Engineer: What surface does the binder cover on this nodule cysteine-rich (NCR) secreted peptide?

The target: MKLHFPLLFLLLTLFTTKPLQGAEQPEEVRDTSGNLVRNSINYFILPSSIQCGTRCEMALLNTNKTCPLDVVEEEEAMQFSFVPFNFKKGVIRVSTDLNVIHSFPTNCSTSSVTVWKVDKVDVATSQRFVTTGGVQGNPGRETVDNWFKIERFESGYKLVFCPTVCRECEVVCKDIGIFLDENRNTRFVLSDFPFGVKFQRACCE

The starting 80-residue minibinder: SEQVKQVVELIETLAELVANGEADEETKEFAREVLKGAGALLNELLIKFRRTGSDEDFKDFSALYAAATGHASELRRALQ

In silico complex, binder last:
């Protein structure tokens, strides 16, 4: 009677050599100093390229002389913070749903916060612009266009629109990239060509 | 510029080959590399435009962007 020992040994080695299946958290996001990017801390969002001249920093601008403000590159950098879907975590990680907010008053805000969102397709340009007038929090169908992720890209990061806060919503995932409009504004749009970014902590000497 | 014009023409040619079903796997892989290169070139053209502010640099960025988004999106779908 054959004991089938070689088969049992092979099965045991497959089970014992199989990696333990544990919870794998997404990679932490780091700022330009190598420190963790944290919830509700303010950052400048900078291009990852070192050959940036003027008008290189993410800001808010009234491109149509009406509200809401649009997300653009400008020479006067503005501060943004990231508020993840899971409010209990203080550390920002790649591949997590988050709001991007500007917490200082603007000409377009009746509140103290300005929340990024993705707009409908613009008929004139066929682009989907990154703008503001979103609502912070409330994950689900009503806010699906307000949620962004940070992902690794080359030696830095990219911003993406790929929300997972509404499983039943049909979302076409796209990266955030640059568009030069007819007035030569550097607009942010949903794109196949990501704009590389890095995060510089804005606080405080 | 002549470099941008050549890259635009290359993208258009590859998109036509893929759309007609005439691209083998080697050509499809080359098309993927061209799309990656177009993204890098768009970034370089943007940096140049920011430095110079010139009409030529604006037109170079806009021409490549139009070709890359118009044909590159179709090409990416077909390369899936």
């Amino acid at each position: 009677m054959k004991l089938h020992f070689p088969l049992l040994f092979l099965l045991l080695t497959l089970f014992t050599t199989k990696p333990l299946q544990g919870a794998e958290q997404p990679e932490e996001v780091r700022d330009t100093s190598g420190n963790l990017v944290r919830n509700s801390i303010n950052y400048f969002i900078l291009p990852s390229s070192i050959q940036c001249g003027t008008r290189c920093e993410m800001a808010l601008l009234n491109t149509n002389k009406t509200c809401p403000l649009d997300v653009v590159e400008e020479e006067e950098a503005m501060q943004f913070s990231f508020v993840p879907f899971n409010f209990k975590k203080g550390v920002i990680r790649v591949s997590t749903d988050l709001n991007v907010i500007h917490s200082f008053p603007t000409n377009c805000s009746t509140s103290s916060v300005t929340v990024w969102k993705v707009d409908k397709v613009d008929v004139a340009t066929s682009q989907r612009f990154v703008t503001t007038g979103g609502v912070q929090g409330n994950p689900g169908r009503e806010t699906v266009d307000n949620w962004f992720k940070i992902e690794r890209f080359e030696s830095g990061y990219k911003l993406v629109f790929c929300p997972t806060v509404c499983r039943e919503c049909e979302v076409v995932c796209k990266d955030i990239g640059i568009f030069l409009d007819e007035n030569r504004n550097t607009r942010f749009v949903l794109s196949d060509f990501p704009f590389g970014v890095k995060f510089q902590r804005a606080c405080c000497e | 510029s002549e470099q941008v014009k050549q890259v635009v023409e290359l993208i258009e040619t590859l998109a036509e080959l893929v759309a007609n079903g005439e691209a083998d796997e080697e050509t499809k892989e080359f098309a993927r590399e061209v799309l990656k290169g177009a993204g890098a070139l768009l970034n370089e053209l943007l940096i140049k435009f920011r430095r110079t502010g010139s009409d030529e640099d604006f037109k170079d960025f806009s021409a490549l962007y139009a070709a890359a988004t118009g044909h590159a999106s179709e090409l990416r779908r077909a390369l899936q």

Analyst: A patch of strands and loops, with hydrophobic Ile178, Phe179, Leu180 and Phe193 bordered by Gln127, Arg184 and Asp192. The binder's second and third helices lie across it. All structures and outcomes here are predictions, with no measurements behind them.

Engineer: Is it true that phenylalanine 61 to tryptophan would leave binding unaffected?

Analyst: No, predicted binding rises. On helix 3, phenylalanine touches only the target's Leu180, while the larger ring also reaches Ile178 and Phe179, probably burying more hydrophobic surface. This mutant becomes the working design.

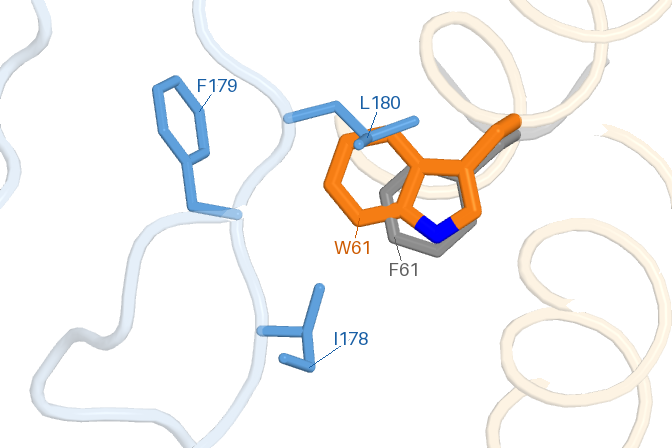
Phenylalanine 61 to tryptophan, with the old side chain gray, the new one orange, and target Ile178, Phe179 and Leu180 blue. Only one of the repeated predictions is pictured each time, with dashes for its possible hydrogen bonds; only those that persist from model to model count as bonds in the text.

Engineer: I'm tempted to skip aspartate 55 to tryptophan. Would I miss a better binder?

Analyst: No, predicted binding falls sharply. Aspartate, on helix 3, forms a salt bridge with target Arg184. The mutant cannot be placed reliably, so trouble fitting the bulky ring is only a guess.

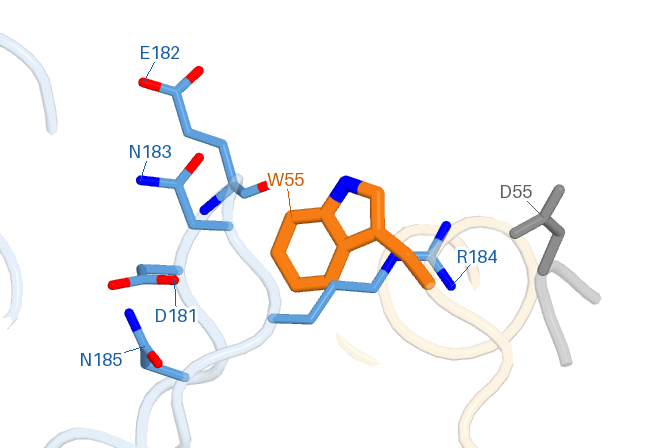
Aspartate 55 to tryptophan, laid onto the earlier design's pose, beside target Asp181 through Asn185.

Engineer: Suppose leucine 42 to lysine were present. Would the binder be poorer?

Analyst: Yes, far poorer in the prediction. This helix 2 leucine rests against target Phe193, and no dependable arrangement emerges with lysine. Burying a charge there is probably costly.

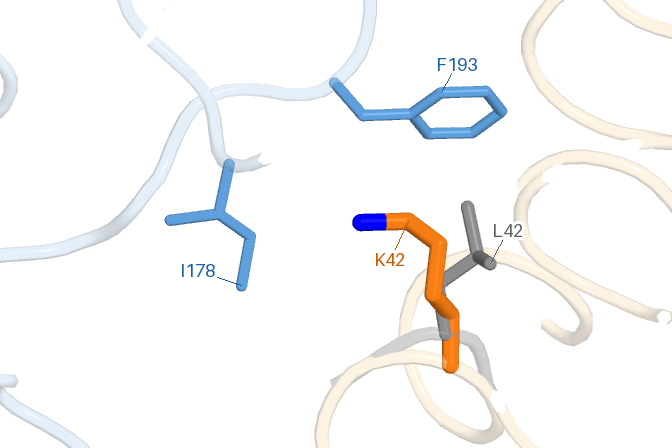
Leucine 42 to lysine, near target Ile178 and Phe193.

Engineer: Does it bind better with leucine 42 to asparagine, tyrosine 65 to serine and alanine 68 to phenylalanine?

Analyst: No, it is predicted to bind far worse. The binder's Leu42 and Ala68 touch target Phe193, while its Tyr65 meets target Phe179 and hydrogen-bonds to Gln127. The mutant's placement is uncertain. Lost packing or crowding could contribute, but no single mutation can be blamed.

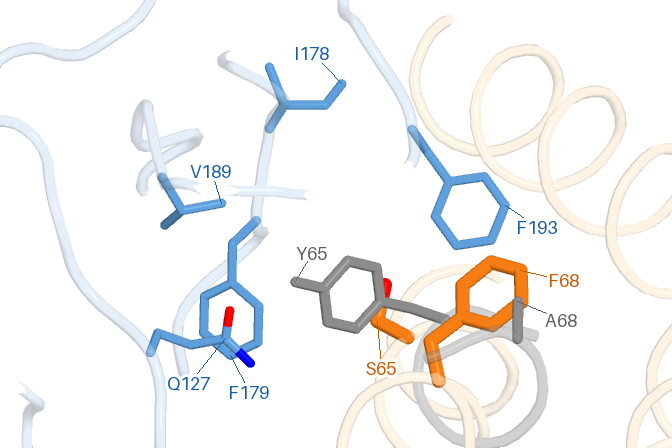
Tyrosine 65 to serine and alanine 68 to phenylalanine, near target Gln127, Phe179 and Phe193.

Engineer: Does glycine 39 to leucine undermine what the working design does well?

Analyst: Yes, modelled binding weakens. This helix 2 glycine only grazes target Phe193, whereas leucine sits against it. That added contact doesn't explain the decline.

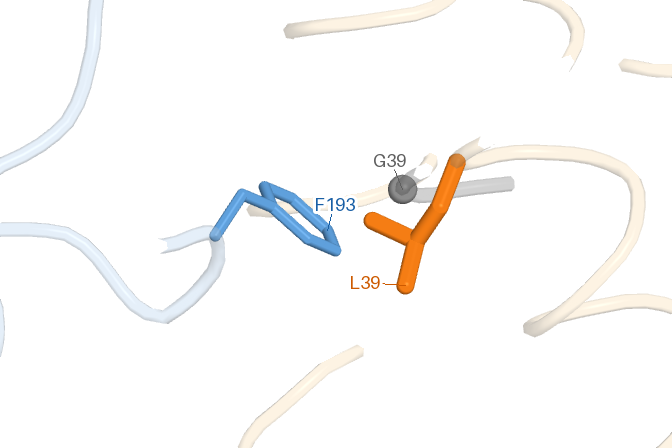
Glycine 39 to leucine, beside target Phe193.

Engineer: Would isoleucine 47 to tryptophan with arginine 76 to lysine leave binding unchanged?

Analyst: No, predicted binding improves, and both join the working design. On helix 2, isoleucine touches target Gln51, and tryptophan adds Pro47, Cys52 and Phe195. On helix 3, lysine keeps the salt bridge to target Asp192 and trades packing for a hydrogen bond to its backbone. Binder Ala72 also gains contact with target Asp192 and Phe193. Broader coverage may help, though either mutation could be responsible.

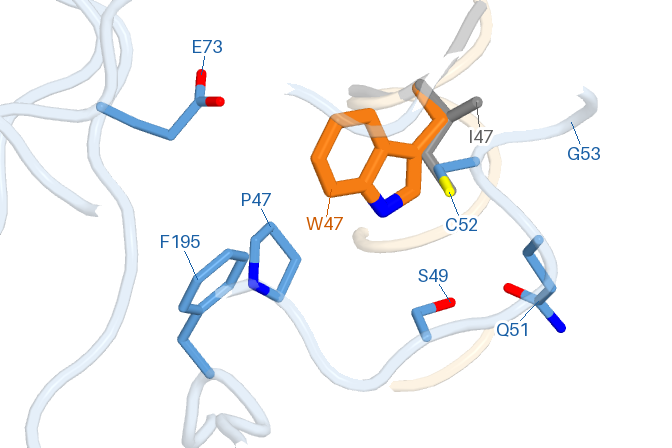
Isoleucine 47 to tryptophan, among target Pro47, Gln51, Cys52 and Phe195.

Engineer: If I pass over glutamate 44 to aspartate with tryptophan 61 to histidine, do I lose a better binder?

Analyst: No, computed binding is far weaker. Binder position 44 only skims the target either way. Tryptophan covers target Phe179 and Leu180, but histidine holds no lasting contact. The binder shifts, and its Leu46 and Phe49 lose target Leu180. The smaller, more polar ring is a plausible but unproven cause.

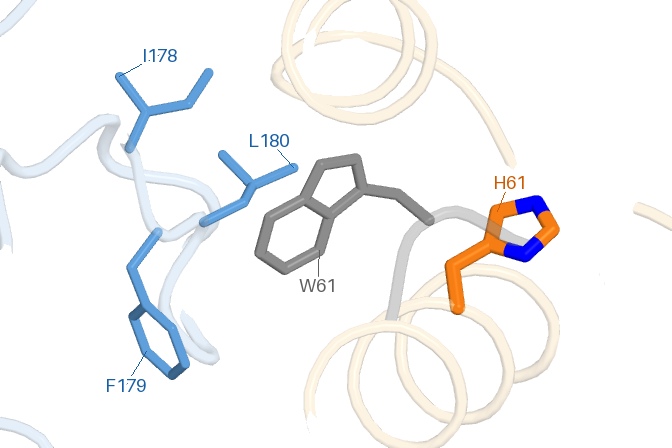
Tryptophan 61 to histidine, beside target Ile178, Phe179 and Leu180.

Engineer: Suppose we have leucine 46 to tyrosine, threonine 69 to glutamate and histidine 71 to leucine. Is that a poorer binder?

Analyst: No, a better one by prediction, and all three enter the working design. On helix 2, tyrosine keeps leucine's contacts with target Ile178 and Leu180, adds Phe195 and hydrogen-bonds to Thr186, which seems to suit a ring with a polar tip. On helix 3, position 69 exchanges contact with target Phe193 for a hydrogen bond to Gln127, while neither residue at 71 engages steadily. Target Phe193 gains binder Leu35 and loses Ala72. Binder Arg50 loses its hydrogen bond to target Thr186, and binder Lys76 nears the like-charged target Lys174. The credit belongs to the set.

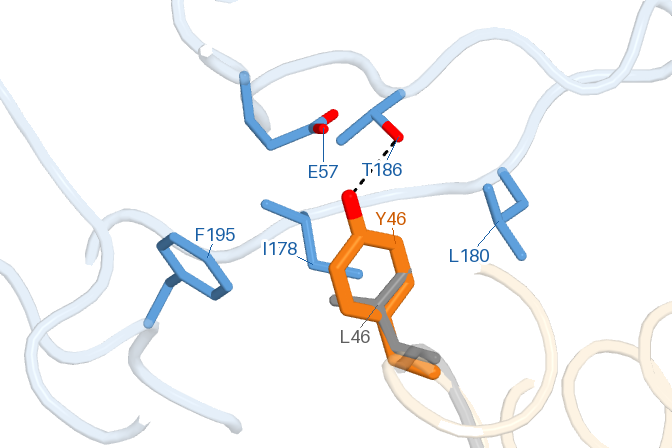
Leucine 46 to tyrosine, among target Ile178, Leu180, Thr186 and Phe195.

Engineer: Is binding better with phenylalanine 58 to aspartate?

Analyst: No, it is predicted to be much worse. This helix 3 ring lies against target Leu180 and Arg184. Aspartate forms a salt bridge with Arg184 but gives up Leu180. The binder shifts, and its Trp61 loses target Ile178 and Phe179. Charge pairing apparently cannot replace hydrophobic packing here.

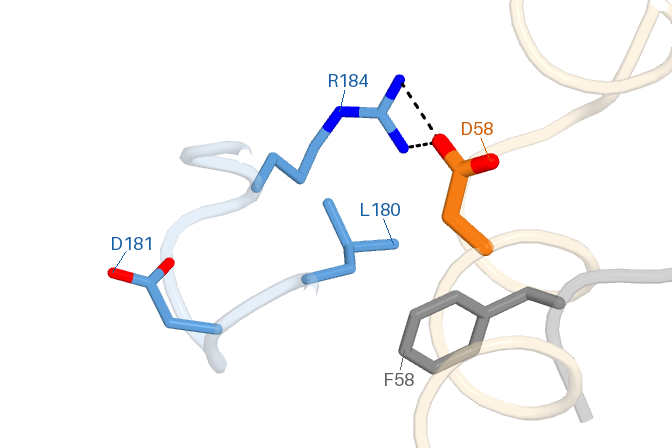
Phenylalanine 58 to aspartate, beside target Leu180, Asp181 and Arg184.

Engineer: Do phenylalanine 49 to tyrosine and arginine 50 to lysine undermine the working design?

Analyst: No, predicted binding keeps pace. Either ring on helix 2 meets target Leu180 and Arg184. Arginine has no stable partner, while lysine makes a salt bridge to target Glu73 and a backbone hydrogen bond to Arg55. Binder Asn43 also bonds to target Ser49. Competition from water may offset these gains, and neither mutation is kept.

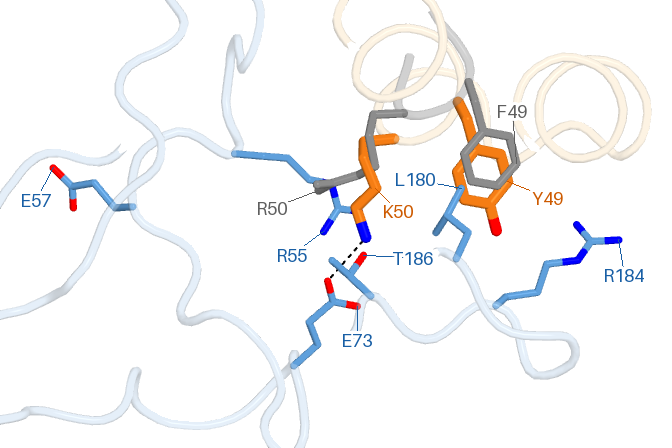
Phenylalanine 49 to tyrosine and arginine 50 to lysine, near target Arg55, Glu73, Leu180 and Arg184.

Engineer: Is it true that tyrosine 46 to phenylalanine, phenylalanine 58 to glutamine and alanine 68 to glutamate would leave binding unaffected?

Analyst: No, expected binding drops steeply, with no trustworthy structure to inspect. The mutations remove the hydroxyl that bonds to target Thr186, take a ring off Leu180 and put a charge where alanine meets Phe193. Any of these might hurt.

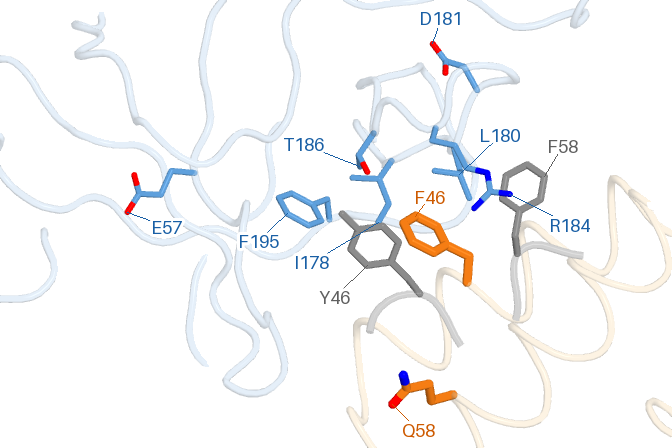
Tyrosine 46 to phenylalanine and phenylalanine 58 to glutamine, near target Ile178, Leu180, Arg184 and Thr186.

Engineer: I'm tempted to drop arginine 50 to asparagine. Would I miss an improvement?

Analyst: No, predicted binding is about the same, so arginine stays. It has no steady contact to lose, and asparagine merely brushes target Gly53 and Arg55. Binder Tyr46 picks up target Glu73 without evident benefit.

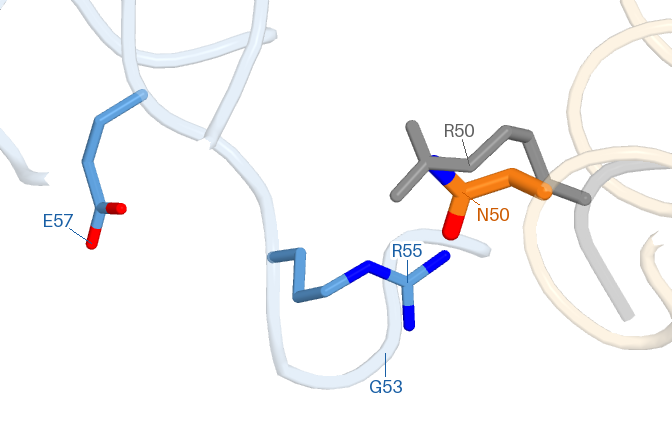
Arginine 50 to asparagine, near target Gly53, Arg55 and Glu57.

Engineer: Suppose phenylalanine 58 to tyrosine were present. Would binding suffer?

Analyst: No, it is modelled as about equally good. The ring still covers target Leu180 and Arg184, which may matter more than its new contact and hydrogen bond with the backbone of Asp181. Phenylalanine stays.

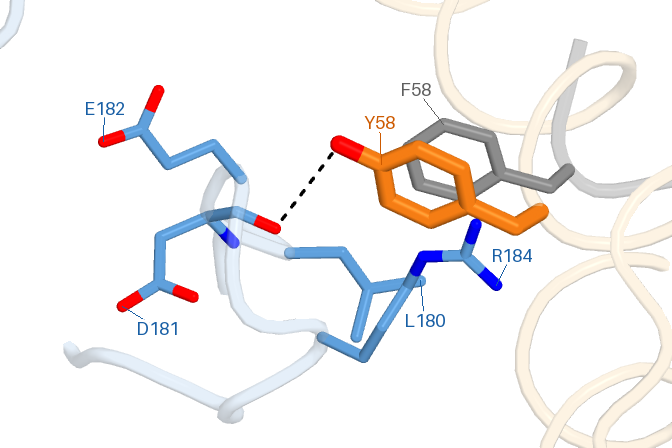
Phenylalanine 58 to tyrosine, beside target Leu180, Asp181 and Arg184.

Engineer: Does it bind better with tyrosine 46 to serine, phenylalanine 49 to glutamate and glutamate 69 to glutamine?

Analyst: No, far worse by prediction. Of tyrosine's target partners, serine retains only Ile178. Position 49 swaps packing against target Leu180 and Arg184 for a backbone hydrogen bond to Arg184. Glutamine keeps target Gln127 and adds Ser191, Asp192 and Phe193, but binder Trp61 loses target Ile178 and Phe179. Lost aromatic packing probably outweighs the new contacts, though the mutations can't be separated.

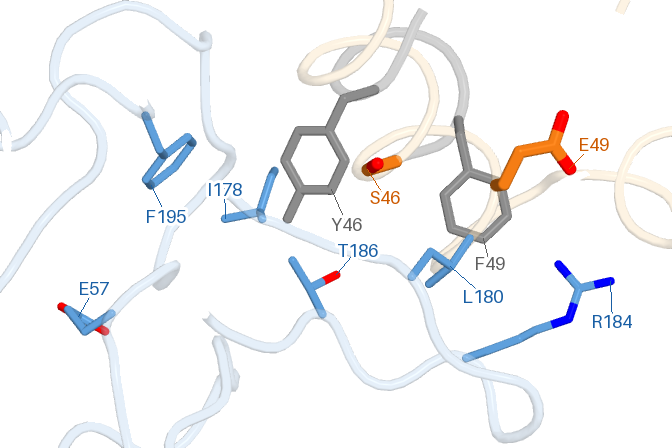
Tyrosine 46 to serine and phenylalanine 49 to glutamate, near target Ile178, Leu180, Arg184 and Thr186.

Engineer: Does aspartate 55 to proline undermine the working design?

Analyst: No, computed binding holds level, and aspartate stays. The salt bridge to target Arg184 gives way to a glancing touch, so it seems dispensable. Tryptophan's poor showing here therefore more likely reflects its size or shape.

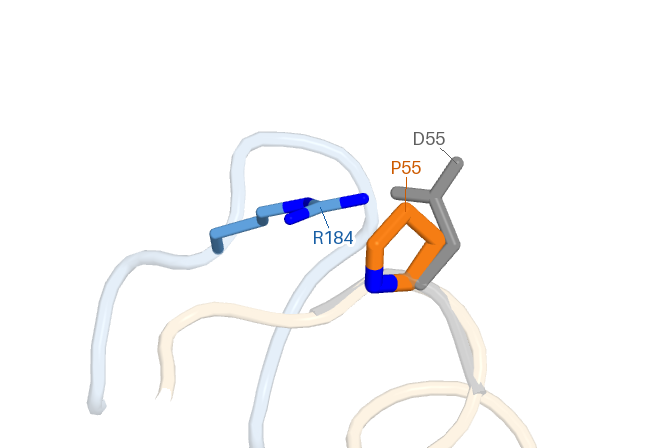
Aspartate 55 to proline, with the old binder laid onto the new pose, beside target Arg184.

Engineer: Would phenylalanine 58 to leucine leave binding unaffected?

Analyst: Yes, essentially, in the prediction. Leucine keeps target Leu180 and releases Arg184, which gains a hydrogen bond from the backbone of binder Gly53. Hydrophobic contact seems sufficient without a ring. The working design is unchanged.

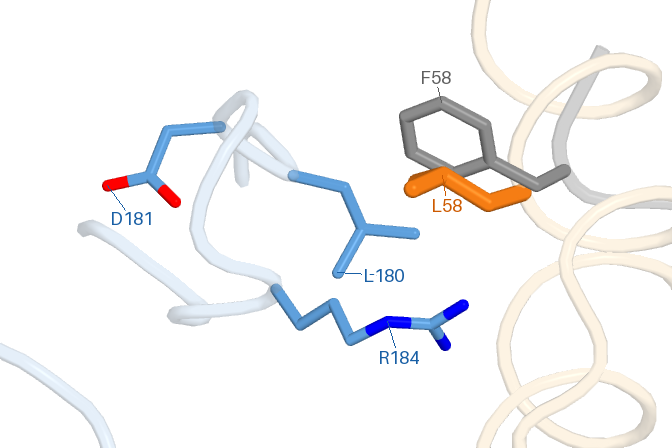
Phenylalanine 58 to leucine, beside target Leu180, Asp181 and Arg184.

Engineer: Which design comes out best overall?

Analyst: The one carrying Tyr46, Trp47, Trp61, Glu69, Leu71 and Lys76, predicted to bind far better than the start: SEQVKQVVELIETLAELVANGEADEETKEFAREVLKGAGALLNELYWKFRRTGSDEDFKDWSALYAAAEGLASELKRALQ

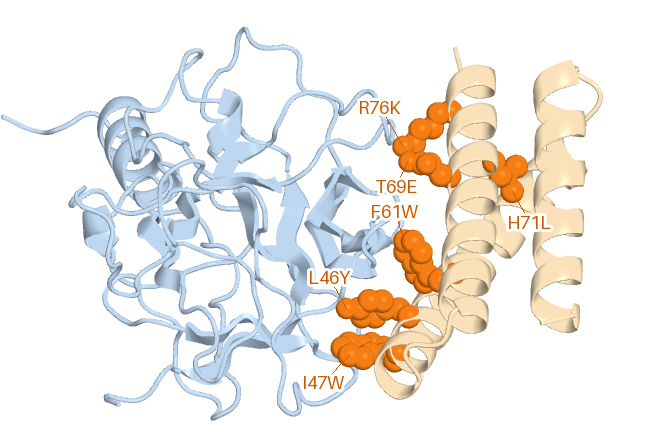
The final complex, with the target pale blue, the binder pale orange and side chains that differ from the start as orange spheres.

Engineer: So what does this target want from a binder?

Analyst: The predictions favor broad hydrophobic cover of target Ile178, Phe179 and Leu180. On the binder, that means tryptophan at 61, the one gain traced to a single mutation, with tyrosine at 46, an aromatic ring at 49, and phenylalanine, tyrosine or leucine at 58. The binder's Trp47 extends that cover to target Pro47 and Phe195, and its nonpolar Leu35, Leu42 and Ala68 meet target Phe193. At the rim, binder Tyr65 and Glu69 hydrogen-bond to target Gln127, and binder Lys76 pairs with target Asp192.

Binder position 50 is tolerant, and extra polar contacts need not help. The predictions argue against lysine at 42, aspartate at 58, leucine at 39 and tryptophan at 55. Less directly, the combined mutants warn against replacing the interface's large aromatic side chains with small or polar ones.